# A helical minibinder against a bacterial Roadblock/LC7 domain

The binder covers a helical face of a bacterial Roadblock/LC7 domain-containing protein, together with the loops beside it. Small side chains and methionines fill the middle of this surface, while a phenylalanine and several acidic residues line its edges.

Target sequence: MAVVTKVEQMNGVLRNLSHSSADIIGSAILTSDGFVVASMLPAELNEEMISAMAATLLGAGEQIANEVVKSSLEQAFVKAKEGYVFVNAITEHEVLLILTTSRVKLGLIFMEARKRSEELLKVL

Starting binder sequence: PSEELIIVVSLTFNLYFLFEKIKRKGEFNKENLQRAVELVKKILRKIKEAKQMTEKEKKEVLKRVKNIILDFLERAKGEKADYSELKELARKI

Predicted starting complex, target first:
């Protein structure tokens, strides 16, 4: 009997995320340590470098959240002139990365990140 | 800076943040220590295989990785867990 693997389920979630907006350039599921779990990033991007850097952003954000706000980080993002990088905690150890154009509607991304994180919790 | 250096430096920061999280949450368990071991091994392998890092860069990163591990082990002395793999990795550096 064929069983859908965790990887296949994660890829399905990333695919659905990609289809929700043309302004989503790519996405990935990473560990908080900087390893790629599943990826739908553009081929020209260095996944290993992006995953390592995104985990670093998350780690710094966690430190700030815990030291200053005294609570767990839910989300961090970088707003650049030509796009955004979103880093959303899924579990204590897994992270959803979303890359977008500068034209993305932020409300959409926050809603999609929440929705997809809830779906990923059922798989992870 | 080379992409290799960026990756290795970023992973080294991630090791520091992982240790900080373990200490903050008091979660000196086998799973978290193994995650740290795997991250150290990844960093060391990337340095060994690096073709675009200078010898100075390699030495600096190795020194920082070793110091991060040793600082964690010092702070972890009051916590009962198996630190043998981390100690071995630090000694090899």
């Amino acid at each position: 009997m064929a069983v859908v693997t965790k990887v296949e389920q994660m890829n399905g979630v990333l695919r659905n995320l990609s289809h929700s907006s043309a302004d989503i350039i790519g996405s990935a599921i990473l560990t908080s340590d900087g390893f790629v779990v599943a990826s739908m990033l553009p081929a020209e991007l260095n996944e290993e470098m992006i995953s390592a850097m995104a985990a670093t952003l998350l780690g710094a954000g966690e430190q700030i959240a815990n030291e200053v706000v005294k609570s767990s980080l839910e989300q961090a993002f970088v707003k650049a002139k030509e796009g955004y990088v979103f880093v959303n905690a899924i579990t204590e150890h897994e992270v959803l990365l979303i890359l977008t154009t500068s034209r993305v509607k932020l409300g959409l991304i926050f809603m999609e990140a929440r929705k997809r994180s809830e779906e990923l919790l059922k798989v992870l | 800076p080379s992409e290799e250096l960026i990756i290795v430096v970023s992973l080294t920061f991630n090791l520091y943040f992982l240790f900080e999280k373990i200490k903050r949450k008091g979660e000196f368990n086998k799973e978290n220590l193994q995650r740290a071991v795997e991250l150290v091994k990844k960093i060391l392998r990337k340095i060994k295989e690096a073709k675009q890092m200078t010898e100075k860069e390699k030495k600096e990163v190795l020194k920082r990785v070793k110091n991060i591990i040793l600082d964690f082990l010092e702070r972890a002395k009051g916590e009962k867990a198996d630190y043998s793999e981390l100690k071995e990795l630090a000694r090899k550096i």

Binder helix 1 follows the target's helical surface from Glu48 to Asn66 and reaches the loop carrying Glu92 and His93. Binder helix 2 mainly faces the target loop from Ser32 to Phe35.

All structures and effects on binding are computed, not measured, and reflect how a structure prediction model rates the interface. Each candidate is built from, and compared with, the incumbent, meaning the best design so far.

## The helical face and its neighbouring loops

F17M, in helix 1, is inferior by the score to the starting design. Binder Phe17 lies over target Gly59 and Ala60, whereas methionine rests against Thr56 and Gly59. Binder Arg24 also loses its hydrogen bond to target Asn66. The cost may come from this rearrangement rather than from removing the ring itself.

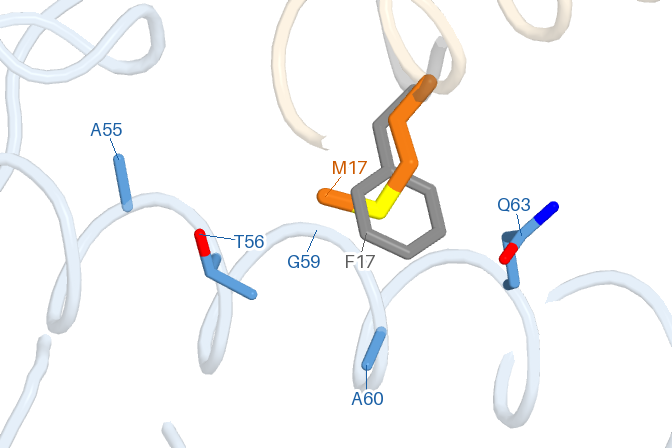
F17M, with the old side chain in gray, the new one in orange, and target Ala55, Thr56, Gly59, Ala60 and Gln63 in blue. In every panel, a dashed line is a polar contact in that particular model; the discussion ignores those that don't recur across predictions.

E20D/L39W is predicted to be severely damaging. In the incumbent, Glu20 on helix 1 only grazes target Gln63, while Leu39 on helix 2 sits against target Phe35. The mutant cannot be placed reliably on the target. Tryptophan may be too bulky here, but its effect cannot be separated from that of E20D.

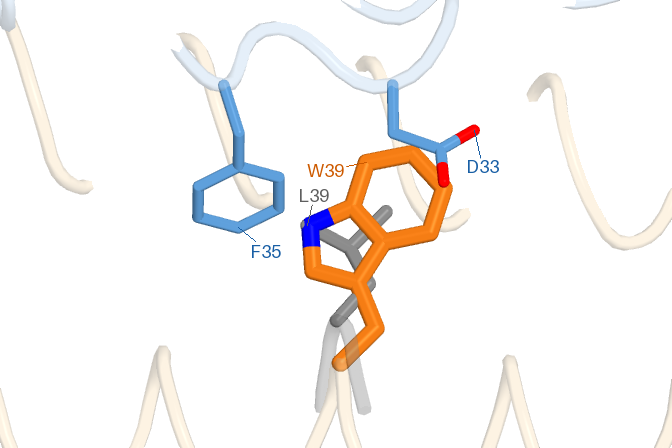
L39W beside target Asp33 and Phe35.

With F13I/K25V, both in helix 1, predicted binding is essentially unchanged. Binder Ile13 covers target Thr56 as phenylalanine does, suggesting that an aromatic ring is optional. Binder Val25 gives up the lysine's packing and salt bridge with target Glu92, so that peripheral charge pair appears dispensable in this combination. Neither mutation is kept.

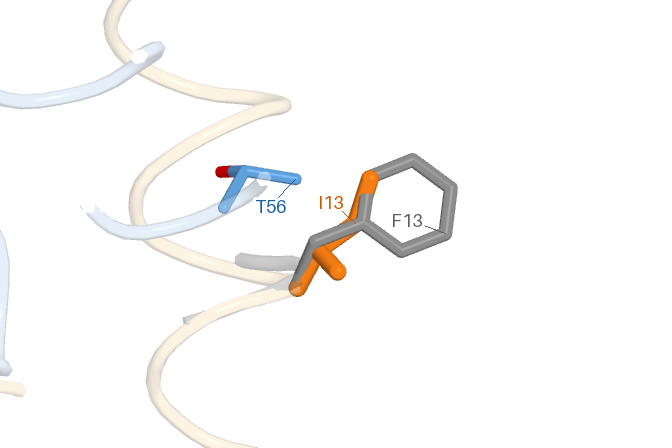
F13I next to target Thr56.

I7F/L39H is predicted to destabilize the complex greatly. Binder Ile7, on helix 1, normally fits against target Glu48 and Met49, and binder Leu39 against target Phe35. No trustworthy arrangement emerges for the mutant. Crowding at position 7 or a more polar ring at position 39 could be responsible.

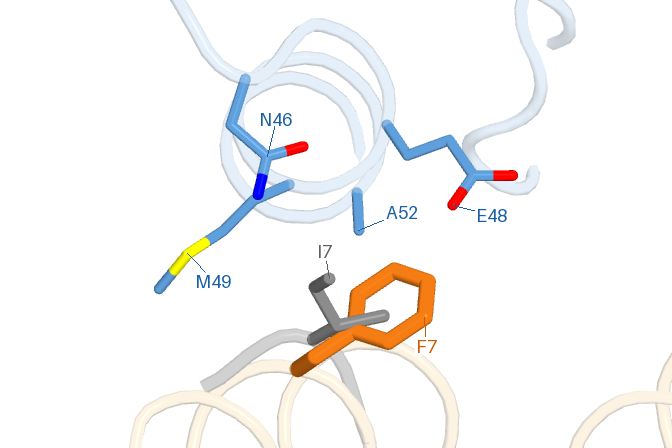
I7F among target Asn46, Glu48, Met49 and Ala52.

N32H, in helix 2, is predicted to be harmless, with no clear benefit. Binder Asn32 only brushes target His93, while the histidine forms a hydrogen bond to target Glu92. Binder Leu11 also gains contact with target Phe35. Extra contacts evidently need not improve the prediction, and the starting design remains the incumbent.

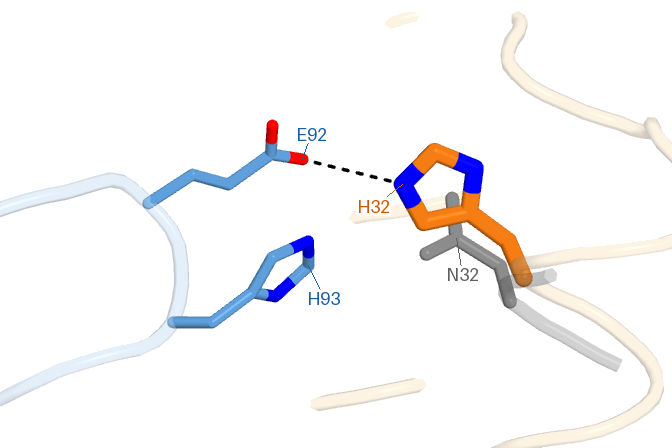
N32H with target Glu92 and His93.

F17S is predicted to be tolerated, about level with the incumbent, and is not adopted. Serine gives up the ring's cover of target Gly59 and Ala60 and scarcely reaches Gly59, while binder Leu11 picks up target Phe35. That gain may offset the loss, although the contacts do not fully explain why serine fares better than methionine.

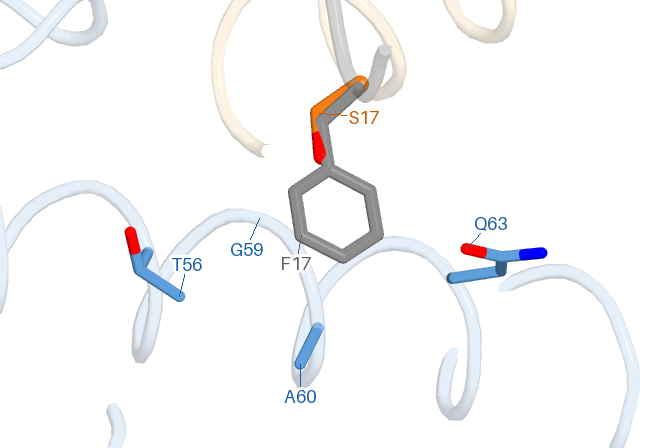
F17S opposite target Thr56, Gly59, Ala60 and Gln63.

## Helix 2 and the acidic edge

E38L/E88K is superior by the score and becomes the incumbent. Binder position 38, in helix 2, only skims target Phe35 with either side chain, and position 88, in helix 4, has no lasting contact with the target. Direct contacts therefore do not explain the gain. One possibility is that a less negative binder suits this acidic surface, but neither mutation can be credited alone.

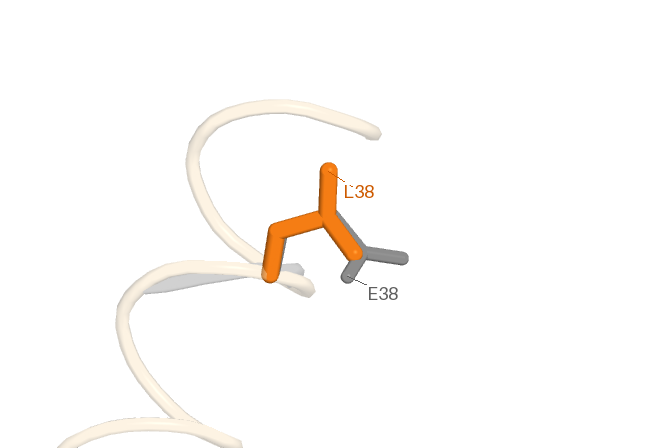
E38L, with no target residue near enough to be drawn.

Predicted binding is reduced by L18Y/K46L. On helix 1, position 18 exchanges a glancing contact with target Asp33 for one with His93. On helix 2, leucine cannot keep the salt bridge from Lys46 to target Glu48, and binder Lys42 loses its bridge to the same residue. New packing of binder Leu11 on target Phe35 and binder Leu39 on target Asp33 does not compensate. Leaving Glu48 without either lysine may be costly, though the tyrosine could also contribute.

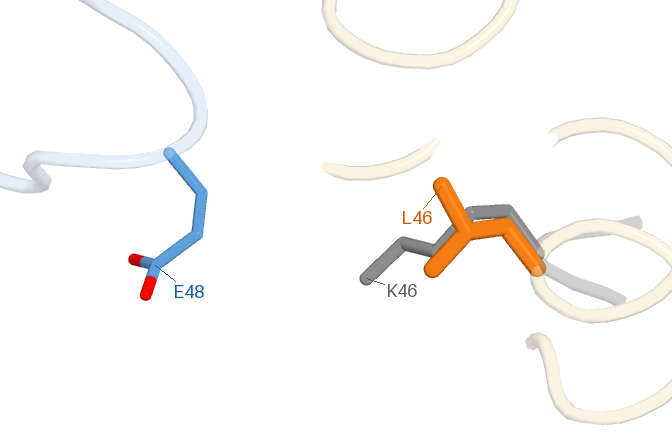
K46L beside target Glu48.

R35S/L38F, both in helix 2, is predicted to be harmful. Binder Arg35 leans on target His93, but serine makes no sustained contact. Binder Phe38 and Leu11 now both meet target Phe35, while the salt bridge from binder Lys42 to target Glu48 disappears. The added nonpolar packing seems insufficient to replace what the basic side chains provide.

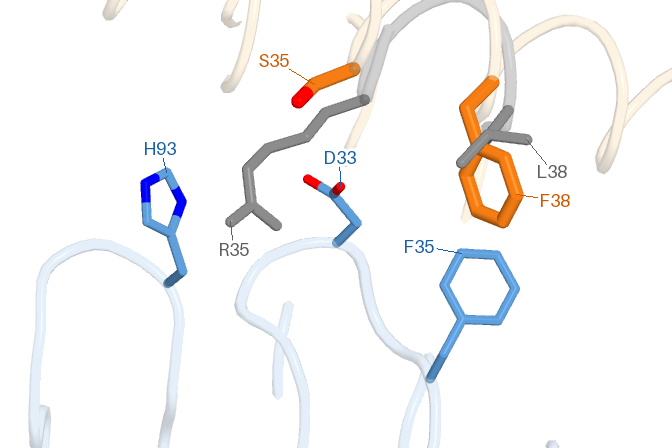
R35S/L38F with target Asp33, Phe35 and His93.

## The centre of the site and its polar borders

N14Y/R24K, in helix 1, is far inferior by the score. Binder Asn14 nestles against target Asp33 and Ala55, forming hydrogen bonds to the backbone of Asp33, Ala52 and Thr56 and to the Thr56 side chain. Binder Arg24 bonds to target Asn66. The mutant has no dependable bound structure. Tyrosine probably cannot reproduce the compact amide's network, although R24K may share the blame.

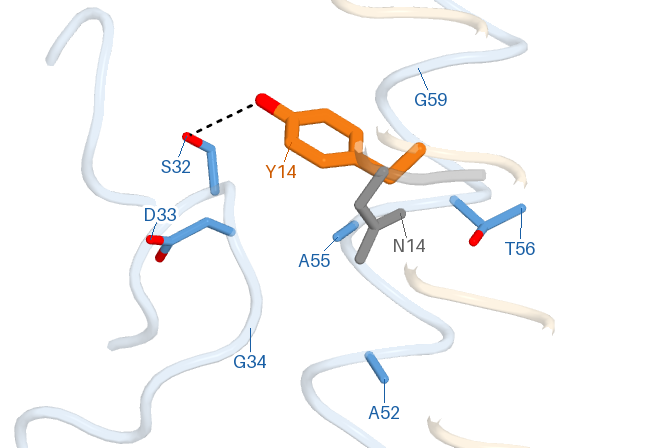
N14Y surrounded by target Ser32, Asp33, Gly34, Ala52, Ala55, Thr56 and Gly59.

For S10D/F17I, also in helix 1, predicted binding is sharply reduced. Binder Ser10 sits against target Ala52 and makes a backbone hydrogen bond with target Thr56, while binder Phe17 covers target Gly59 and Ala60. The mutant's placement is too uncertain to interpret. Burying a carboxylate where the helices meet is a plausible penalty, but the branched isoleucine may also fit poorly.

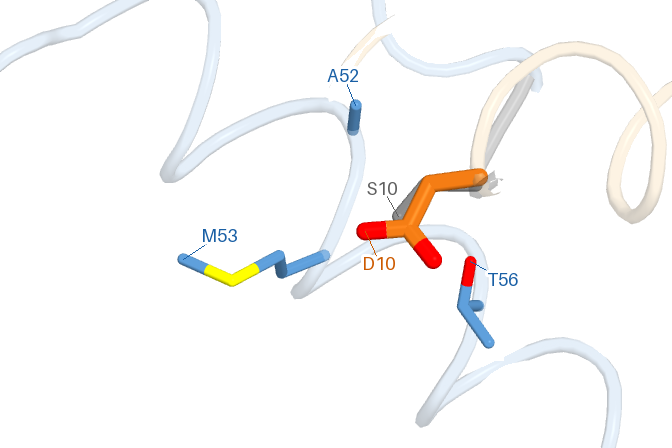
S10D facing target Ala52, Met53 and Thr56.

K46T is predicted to stabilize the complex and is carried forward. Binder Lys46 forms a salt bridge with target Glu48, whereas threonine has no persistent partner on the target, so the contacts do not account for the improvement. This single mutation does show that the bridge is dispensable in the model, making its loss alone an unlikely explanation for L18Y/K46L.

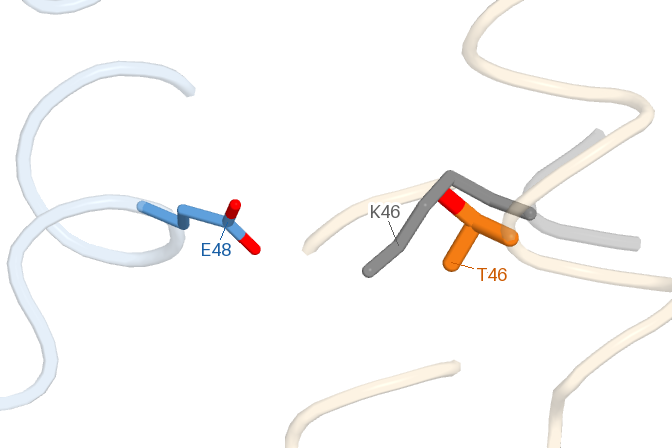
K46T near target Glu48.

E31N/R35M, in helix 2, is predicted to be very harmful. In this incumbent, Arg35 forms hydrogen bonds to target Ser32 and His93 and a salt bridge with target Asp33. Methionine preserves only the packing against His93, having neither the charge nor the donors for the rest. Binder position 31 also loses a faint contact with His93. The arginine's network is the likelier cause, though it is not tested separately.

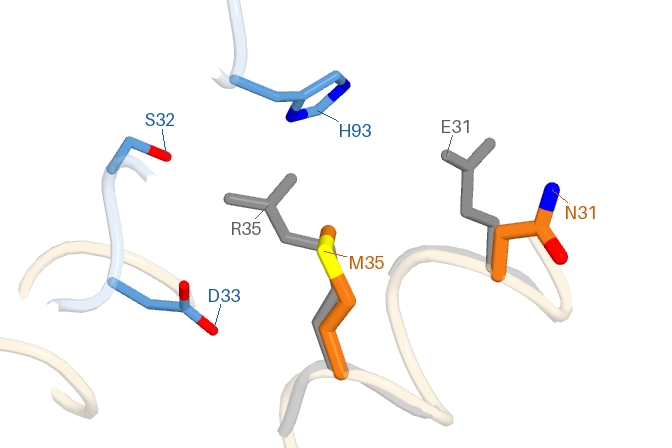
E31N/R35M with target Ser32, Asp33 and His93.

## Helix 1 between target Phe35 and Gln63

L11F/E20M is predicted to be advantageous, and both mutations join the incumbent. Binder Leu11 contacts target Ala52; phenylalanine keeps that contact and extends to Gly34 and Phe35, spanning the target's helix and loop. Binder Met20 settles against target Gln63, where glutamate has no steady contact. Broader packing at either position could explain the gain, as could removing another negative charge.

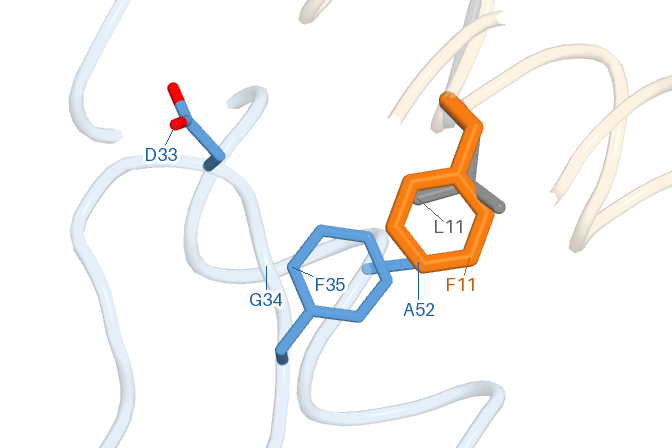
L11F alongside target Asp33, Gly34, Phe35 and Ala52.

S10R/M20K is predicted to destabilize the complex strongly. Binder Arg10 retains serine's packing on target Ala52 and Met53 and the backbone hydrogen bond with Thr56, and adds packing against Thr56. Binder Lys20 hardly reaches target Gln63, which methionine covers. A large charged residue may be costly in the tight space at position 10 despite its added contact, and the lost packing at position 20 may compound this.

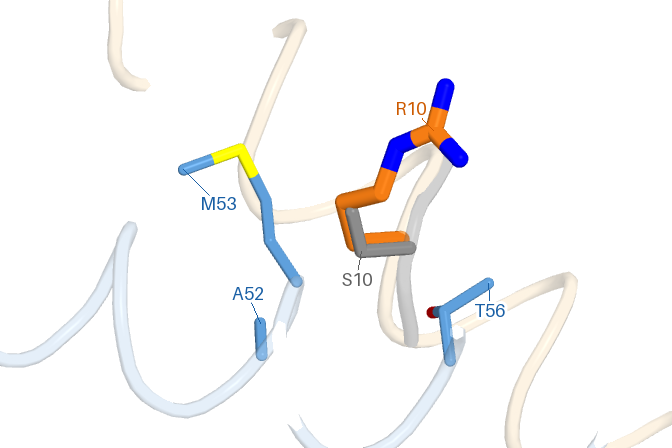
S10R against target Ala52, Met53 and Thr56.

N14H/L18A is greatly inferior by the score. Binder Leu18 has only a marginal contact with target Asp33, whereas binder Asn14 ties the Asp33 loop to the target helix through hydrogen bonds. The model finds no convincing position for the mutant. Histidine is polar, but its ring probably cannot match the amide's geometry; trimming Leu18 might also disturb the binder's own packing.

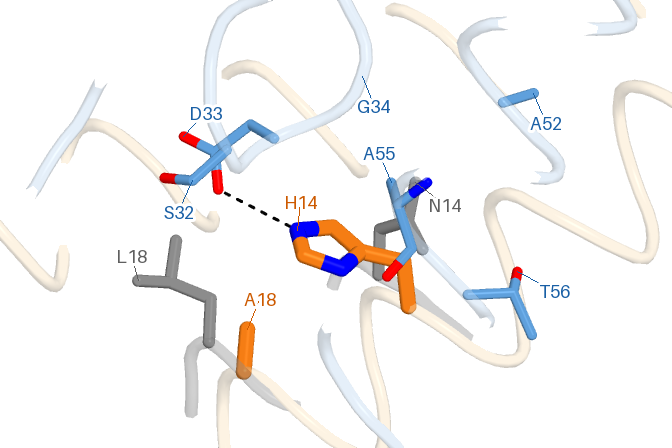
N14H/L18A with target Ser32, Asp33, Gly34, Ala52, Ala55 and Thr56.

F17S, made on the present incumbent, is predicted to be damaging and is not kept. Binder Phe17 now covers target Gln63 as well as Gly59 and Ala60, while serine merely grazes Gly59. Binder Met20 also loses its packing on Gln63, and binder Arg24 its packing on target Asn66. The same mutation is tolerated in the starting design, which suggests that the ring matters more once neighbouring contacts depend on it.

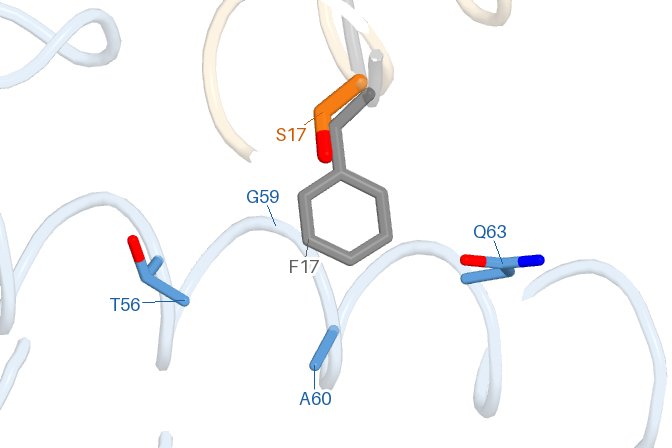
F17S with target Thr56, Gly59, Ala60 and Gln63.

## The whole interface

The best design carries L11F/E20M/E38L/K46T/E88K. Its predicted binding is greatly improved over the start, and its interface is modelled with confidence.

Final binder sequence: PSEELIIVVSFTFNLYFLFMKIKRKGEFNKENLQRAVLLVKKILRTIKEAKQMTEKEKKEVLKRVKNIILDFLERAKGEKADYSELKKLARKI

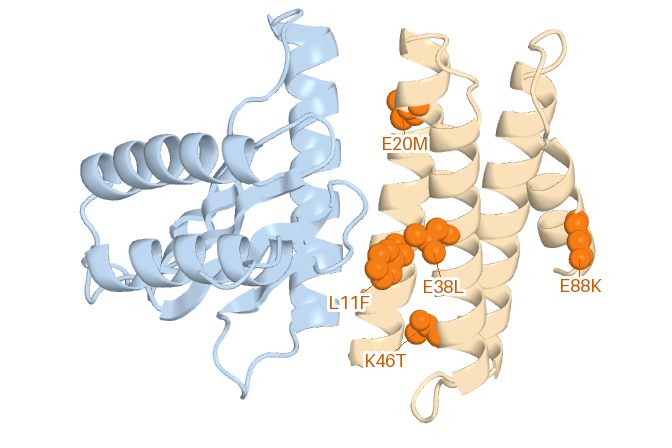
The final complex, with the target in pale blue, the binder in pale orange, and side chains that differ from the start as orange spheres.

The predictions favor a binder helix with compact, uncharged residues at its centre: Ser10 against target Ala52 and Met53, and Asn14 bonding to target Asp33, Ala52 and Thr56. Around these they favor nonpolar side chains. Binder Ile6 and Ile7 cover target Met49, binder Phe11 reaches target Gly34 and Phe35, and binder Phe17 and Met20 together cover target Gly59, Ala60 and Gln63. Binder position 13 appears to accept either phenylalanine or isoleucine.

On binder helix 2, the favored pattern is Arg35 for target Ser32, Asp33 and His93, leucines at 38 and 39 beside target Phe35, and Lys42 paired with target Glu48. The outlying salt bridges from binder positions 25 and 46 appear optional.

The predictions argue against charge at binder position 10, rings at 7, 14 or 39, replacing Arg35, and shrinking Phe17 once its neighbours pack around it. Apart from the last, these warnings come from paired mutations and remain inferences about the individual positions.